A surface that mixes greasy side chains with charged ones poses a double problem: a binder has to shield the first kind from water without leaving the second buried and unpaired. The target here, a response regulator transcription factor from Cephaloticoccus sp., presents such a surface to a helical minibinder of 90 residues. Every structure and binding effect described below is a computational prediction, with no measurement behind it.

The target sequence is: MLSFGSESKSVAAPATLAPTMSWRDFSASAAINAPLLEKLSPAEQAVALQLAQGLSNAEIARVLGKSKFTVKSQVSSILIKLGVASRTKLIVLLR

The starting binder is: SPQRAIHDLIMQVMAPKYAGLLSLARKSKDGRIRRRALRKMARINRIMGIVEKFIREKPAEVKELYDLLKRTGDKMLVVKKLIRMALAAQ

A model of the two together, with the target as the first chain:
């Protein structure tokens, strides 16, 4: 797992970037969740797997090189297509 | 950090490719297409292992790639160079 934890002793640095998902974690999650992800486009699958790891829309946008608006739209589509009401339920559904 | 930025960049390229290949392998009725997709996925896994090691172990080179990305804005130029450099360092 590649971790880029950012911790600073500076006075006001509350905005910490989420850890970057390692390729091993990404590919393992994709393999485990493949049957559920088949309902999604390849682009949506990538978003869903990042979402399942707890990344915010801003973090997903940064990692995948998309706008936050695109990610928000794709997250909404993913929730609808998988029949779940919330991000929390999506995280529980995806292993 | 340069390491995080460069890792995010190659993830941006490789994650959708891998997801698309996985979908193709699972949905294809043609065994030849399925096996080709699986071989491409295995190659991506191998490349990403090598690249992630390079990013951890070669901070000066990663900084150079980050600076190149900032100067050019050319994501694919930087990704191709990253892969080439990481493979050469093996």
């Amino acid at each position: 797992m590649l971790s880029f934890g950012s911790e600073s002793k500076s006075v006001a640095a509350p905005a910490t970037l989420a850890p970057t998902m390692s390729w091993r974690d990404f590919s393992a999650s994709a393999a485990i969740n493949a049957p559920l992800l088949e309902k999604l486009s390849p682009a949506e699958q990538a978003v869903a797997l990042q979402l399942a790891q707890g990344l915010s829309n801003a973090e997903i946008a940064r990692v995948l090189g998309k706008s936050k608006f695109t990610v928000k739209s794709q997250v909404s589509s993913i929730l609808i297509k998988l029949g779940v009401a919330s991000r929390t339920k999506l995280i529980v559904l995806l292993r | 950090s340069p390491q995080r930025a460069i890792h995010d960049l190659i993830m941006q390229v490789m994650a959708p490719k891998y997801a698309g290949l996985l979908s193709l392998a699972r949905k294809s009725k043609d065994g030849r297409i399925r096996r080709r997709a699986l071989r491409k996925m295995a190659r991506i896994n191998r490349i990403m292992g090598i690249v992630e090691k390079f990013i951890r172990e070669k901070p000066a080179e990663v900084k150079e790639l980050y600076d190149l990305l900032k100067r050019t804005g050319d994501k694919m130029l930087v990704v191709k160079k990253l892969i080439r450099m990481a493979l050469a360092a093996q």

At the outset, the binder's first helix lies across the site, with D8 paired to the target's R62 and R26 to the target's E38. Between them, binder residues M11, M14, A15 and Y18 cover the target's W23 and F26, while the second helix adds I44, N45, M48 and E52 around that tryptophan. Each candidate is made from the template, meaning the best design so far, and is compared with it.

The first candidate carries R26->Y and M48->I, and by the model's reckoning it is a weaker binder than the template. R26 pairs with the target's E38 and rests on its A34 and P35, while M48 lies against its W23. Tyrosine gives up the charge, and isoleucine replaces a flexible chain with a branched one. The variant has no reliable pose, and either substitution could be responsible.

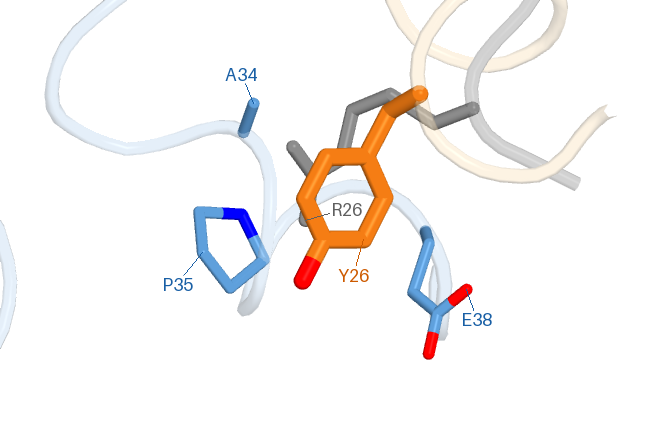
R26->Y beside the target's A34, P35 and E38, with the old side chain in gray, the new one in orange and target residues in blue. Here and below, any dashes link polar atoms that lie close in one sampled model; the discussion ignores those that don't recur across predictions.

For Q12->R with N45->S, the computation gives essentially unaltered binding. Arginine lies against the target's L64 and G65 just as glutamine does, and serine keeps the asparagine's hydrogen bond to the target's W23. Both jobs are still done, which fits the result. The template stays.

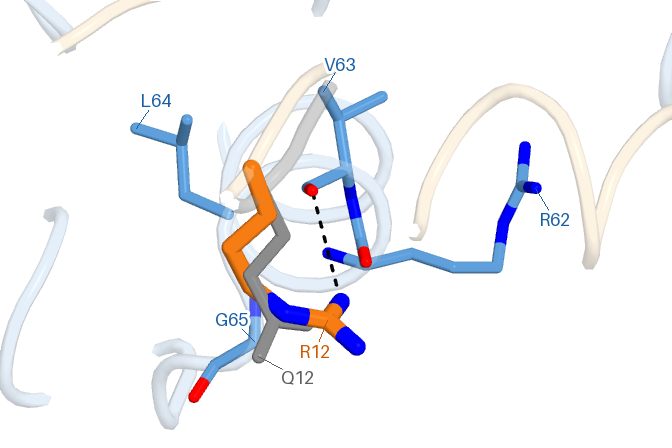
Q12->R with the target's R62, V63, L64 and G65.

With S23->A and R26->K, predicted affinity decreases. The binder's S23 only grazes the target's Q45, whereas R26 holds the salt bridge to its E38. Lysine retains the charge but lacks arginine's broad, flat tip, which might matter. With no dependable pose and the serine hydroxyl also gone, that remains a guess.

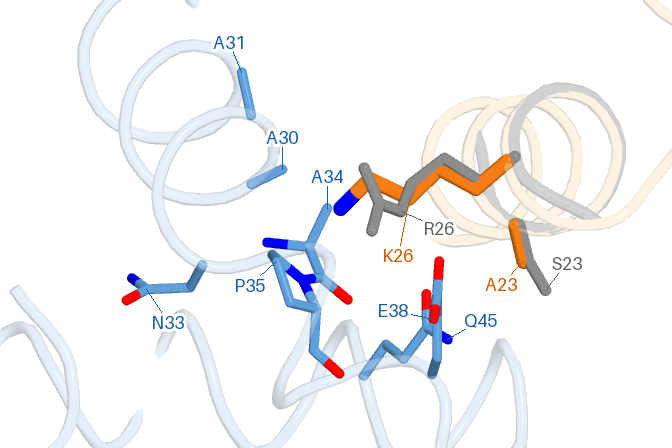
R26->K and S23->A, laid onto the earlier design's pose, near the target's A34, P35, E38 and Q45.

The modelled outcome of Q12->R alone is no real change. This time the arginine donates a hydrogen bond to the backbone of the target's V63 and rests on V63 and L64. A new hydrogen bond need not pay, since both partners must give up bonds to water to form it. The template keeps its glutamine.

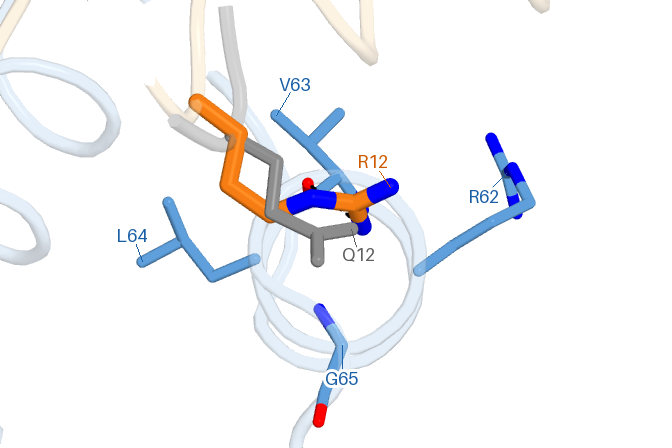
Q12->R alongside the target's R62 through G65.

The model rates the variant with Y18->V and L22->Y a much weaker binder than the template. Y18 spreads across the target's W23, F26 and S27, and L22 sits on its A30. Valine is probably too short to replace the ring, and tyrosine may be too bulky for the leucine's place. No convincing pose emerges to separate these explanations.

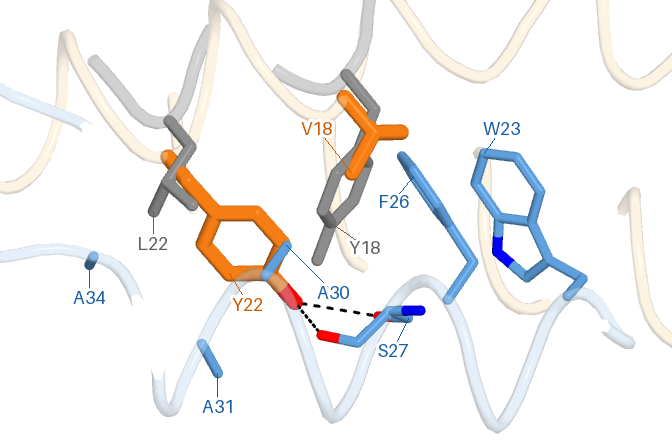
Y18->V and L22->Y with the target's W23, F26, S27 and A30.

For A19->L, the computation gives much tighter binding. The alanine scarcely reaches the target's P42 and Q45, but leucine extends to its F26, Q45, A46 and L49. The likely explanation is that a largely nonpolar hollow, left empty by a methyl group, is now filled by a side chain of matching character. This candidate becomes the template.

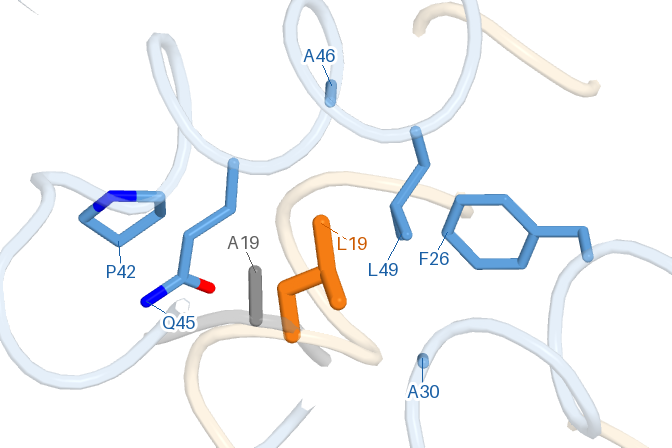
A19->L among the target's F26, Q45, A46 and L49.

Predicted affinity falls sharply with L19->Q and E52->Q. Glutamine at 19 is close to leucine in size but would put a polar amide in that hollow. At 52, it alters a side chain that hydrogen-bonds to the backbone of the target's W23. Both are plausible costs, and the model cannot place this variant with confidence.

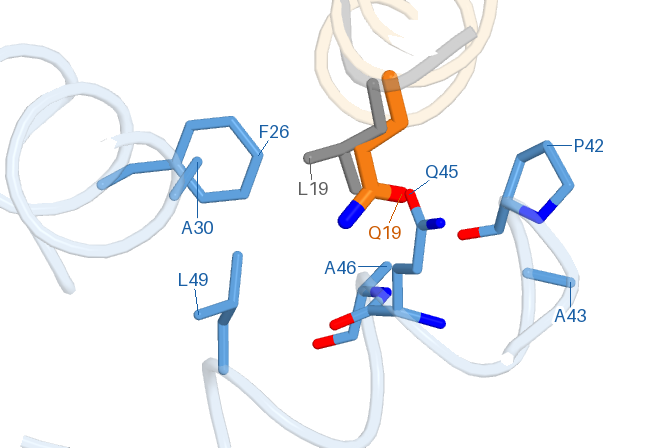
L19->Q, laid onto the earlier design's pose, with the target's F26, Q45, A46 and L49.

R4->K with R56->Q makes little difference to modelled engagement of the target. Lysine loses the arginine's contact with the target's F4 and its hydrogen bond to the backbone of A18, while remaining near the like charge of R62. Q56 picks up the target's L2. These exchanges involve the target's N-terminal stretch and seem to count for little overall, so neither substitution is kept.

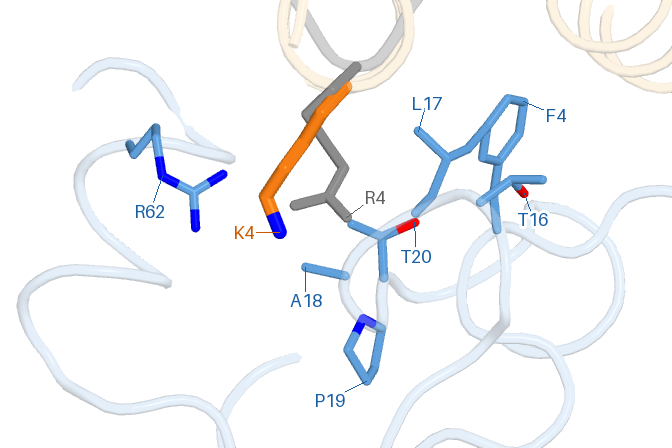
R4->K near the target's F4, A18 and R62.

By the model's reckoning, Q12->R with A15->M makes a stronger binder than the template. R12 hydrogen-bonds to the backbone of the target's R62 and V63. M15 reaches both W23 and F26 on the target, where alanine meets only F26. Nearby, the binder's M11 lets go of F26 and L19 of A46, while E52 gains the target's S22. Since Q12->R was neutral on an earlier template, the methionine's wider coverage is an attractive explanation, but it is not tested alone. Both substitutions go forward.

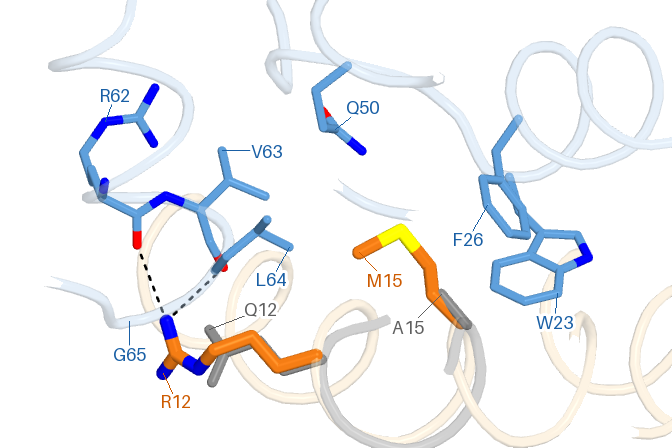
Q12->R and A15->M with the target's W23, F26, R62 and V63.

The computation for R4->K with M15->L gives far weaker binding. Lysine stays against the target's R62 but drops the hydrogen bond to the backbone of A18. Leucine keeps the target's F26 and meets A46, but loses W23. Because R4->K was tolerated in an earlier pairing, suspicion leans toward the leucine, which is shorter and less adaptable than methionine.

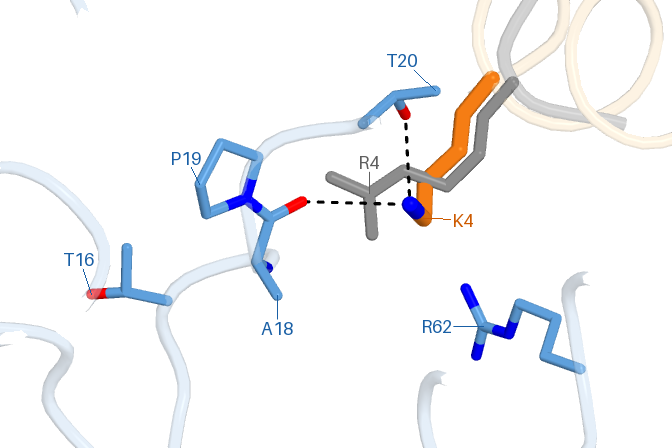
R4->K with the target's A18, T20 and R62.

With R12->A, predicted affinity declines. The arginine's backbone hydrogen bonds and its packing along the target's V63, L64 and G65 shrink to a faint touch on V63. The binder's R4 also loses its packing on R62, although L19 regains A46. As glutamine and arginine performed alike earlier, position 12 seems to need a long side chain able to reach this edge, more than it needs a charge.

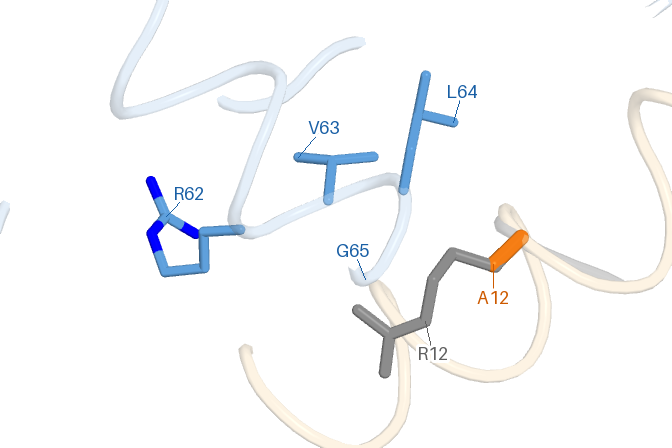
R12->A beside the target's V63, L64 and G65.

The modelled outcome of R26->Y with S28->A is an improvement. Tyrosine gives up the salt bridge but lies across the target's A34, P35 and E38. That glutamate finds new partners, accepting a hydrogen bond from the binder's S23 and pairing with K27. A28 sits in a loop and, like the serine before it, makes no lasting contact, though an indirect effect is possible. Both substitutions enter the template. In hindsight M48->I looks the likelier liability in the first candidate, with the caveat that the template has changed since.

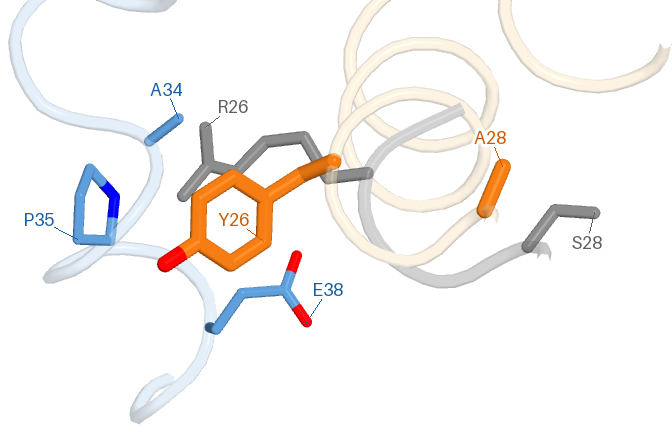
R26->Y and S28->A with the target's A34, P35 and E38.

The variant with D8->W and N45->P is predicted to be a far weaker binder than the template. Tryptophan rests on the target's T20 and R62 but cannot form the aspartate's salt bridge. Proline loses the hydrogen bond to the target's W23 and, lacking a backbone NH, may distort the second helix. The distant links from S23 and K27 to the target's E38 also disappear, so the damage is widespread and hard to apportion.

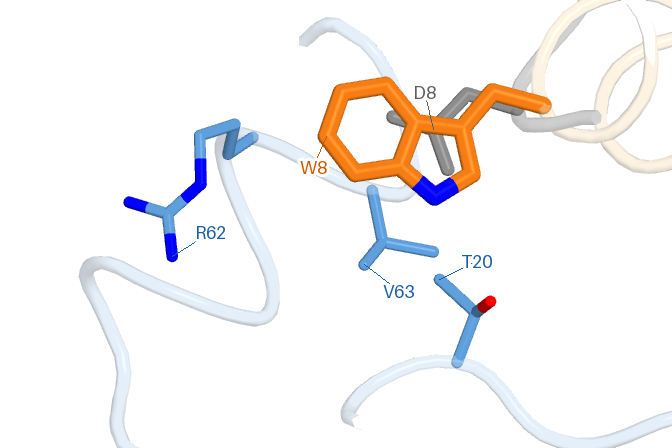
D8->W with the target's T20, R62 and V63.

For L19->W, computed binding is much weaker. The indole keeps the target's Q45 and L49, adds A30 and L37, and even hydrogen-bonds to Q45, but it no longer meets F26 or A46. It appears too large to settle where leucine does. Taken with alanine, this suggests a hollow with a preferred size, which extra contacts elsewhere cannot make up for.

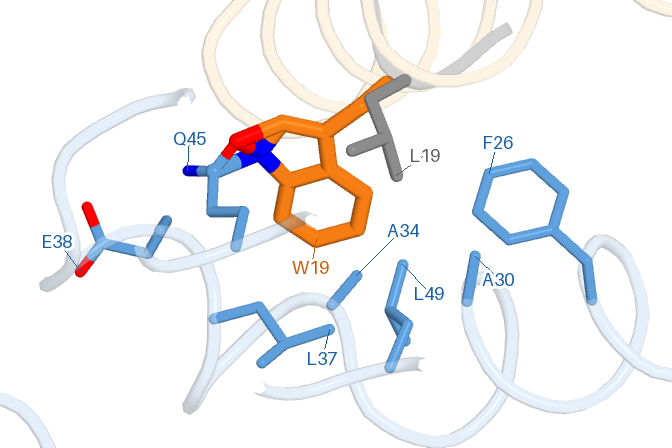
L19->W among the target's F26, A30, L37, Q45 and L49.

Predicted affinity drops steeply with S23->N. Serine hydrogen-bonds to the target's E38, whereas asparagine holds no steady contact, and the binder's K27 loses its salt bridge to E38 as well. The small hydroxyl probably fits an arrangement around the glutamate that the larger amide upsets.

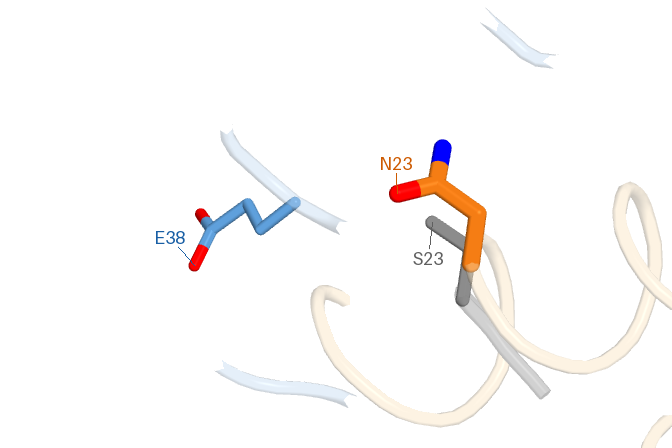
S23->N next to the target's E38.

The modelled outcome of D8->E is a large loss. Glutamate keeps both the salt bridge to the target's R62 and the packing on V63, and the binder's H7 gains a contact with T20. The contacts do not explain this result. The extra methylene may strain the pairing, but that is conjecture.

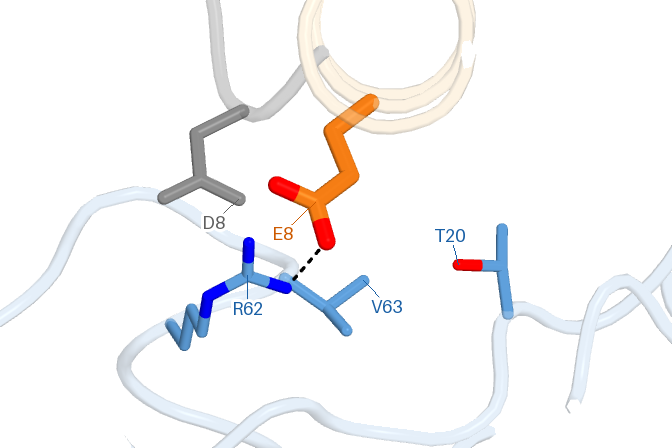
D8->E with the target's T20, R62 and V63.

The model judges M11->E with R12->K a much weaker binder than the template. E11 still lies on the target's W23, but now brings a carboxylate to an aromatic surface, where shedding water is probably costly. K12 loses the hydrogen bond to the backbone of the target's V63 and only brushes that edge. D8 and L19 also slip off the target's V63 and A46, respectively. Either substitution could contribute.

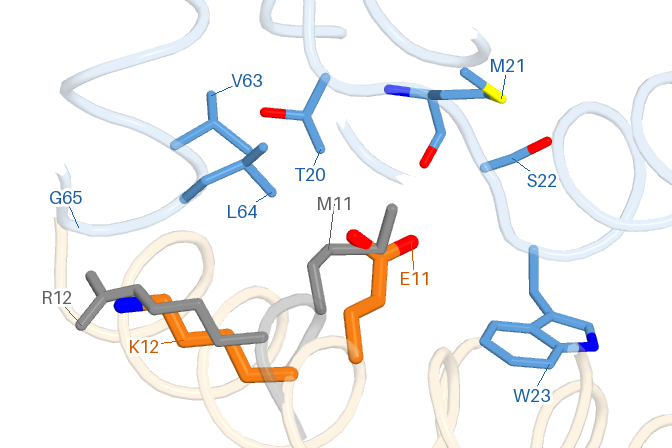
R12->K and M11->E with the target's W23, V63, L64 and G65.

Computation gives far weaker binding for R4->D. Charge alone would suggest the opposite, since R4 sits near the target's R62. Yet the arginine also packs against that residue, and aspartate makes no use of it, merely grazing the target's F4. Reach may matter more than charge here, which would fit the earlier tolerance of lysine.

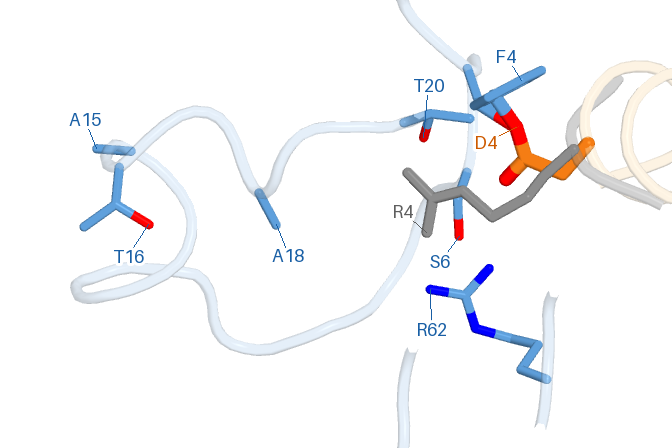
R4->D with the target's F4, T20 and R62.

With R4->N and L22->I, predicted affinity decreases greatly. Asparagine likewise leaves the target's R62 and only skims its N-terminal stretch. Isoleucine keeps the target's A30 but loses A34. The binder's D8 gains a hydrogen bond to T20 and M11 regains F26, while E52 loses S22. The result agrees with a need for length at position 4, though the isoleucine may share the blame.

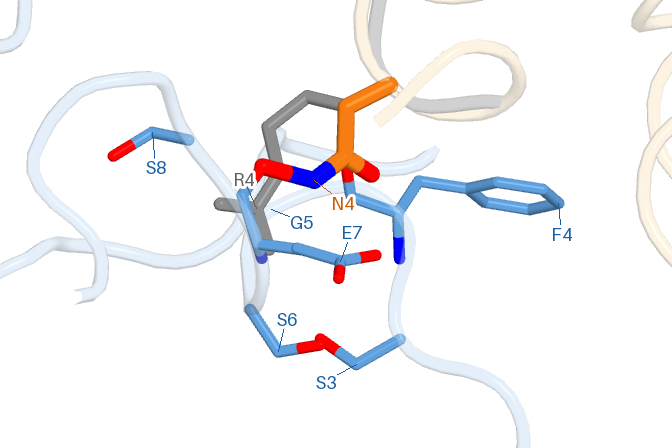
R4->N, with the old binder laid onto the new pose, near the target's S3, S6, E7 and S8.

The best design overall is therefore the template carrying Q12->R, A15->M, A19->L, R26->Y and S28->A. It is predicted to bind far better than the starting design, with a confidently modelled interface.

Its sequence is: SPQRAIHDLIMRVMMPKYLGLLSLAYKAKDGRIRRRALRKMARINRIMGIVEKFIREKPAEVKELYDLLKRTGDKMLVVKKLIRMALAAQ

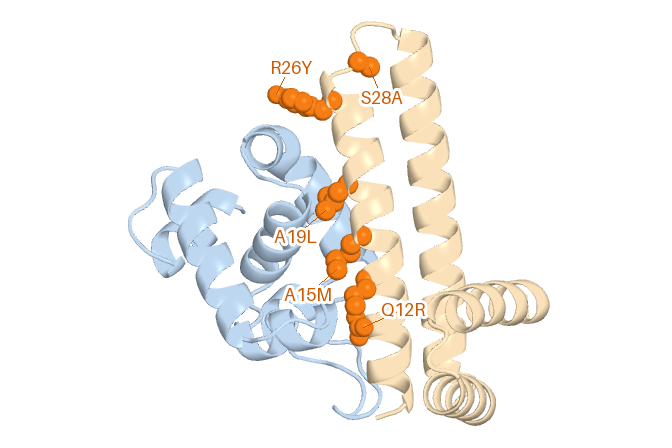
The whole final complex, with the target in pale blue, the binder in pale orange and the side chains that differ from the start as orange spheres.

What the predictions favor against this target is a closely fitted nonpolar center with specific polar partners at each end. The clearest preference is for leucine at binder position 19, against the target's F26, Q45, A46 and L49, where alanine seems too small and tryptophan too large. Around the target's W23 and F26, the favored designs have methionines at 11, 15 and 48 and tyrosine at 18, with L22 on the neighboring alanines and N45 and E52 supplying hydrogen bonds. That evidence comes from paired substitutions and is less certain.

At the target's E38, the predictions favor a small hydroxyl at binder position 23, accompanied by Y26 and K27. Near the target's R62 and V63, they favor aspartate at 8 and long side chains at 4 and 12, arginine in the best design. They argue against shortening those long side chains and, more tentatively, against polar groups in the nonpolar center or proline in the second helix. They also warn against assuming that a similar residue will serve, since both D8->E and S23->N carry a heavy predicted cost.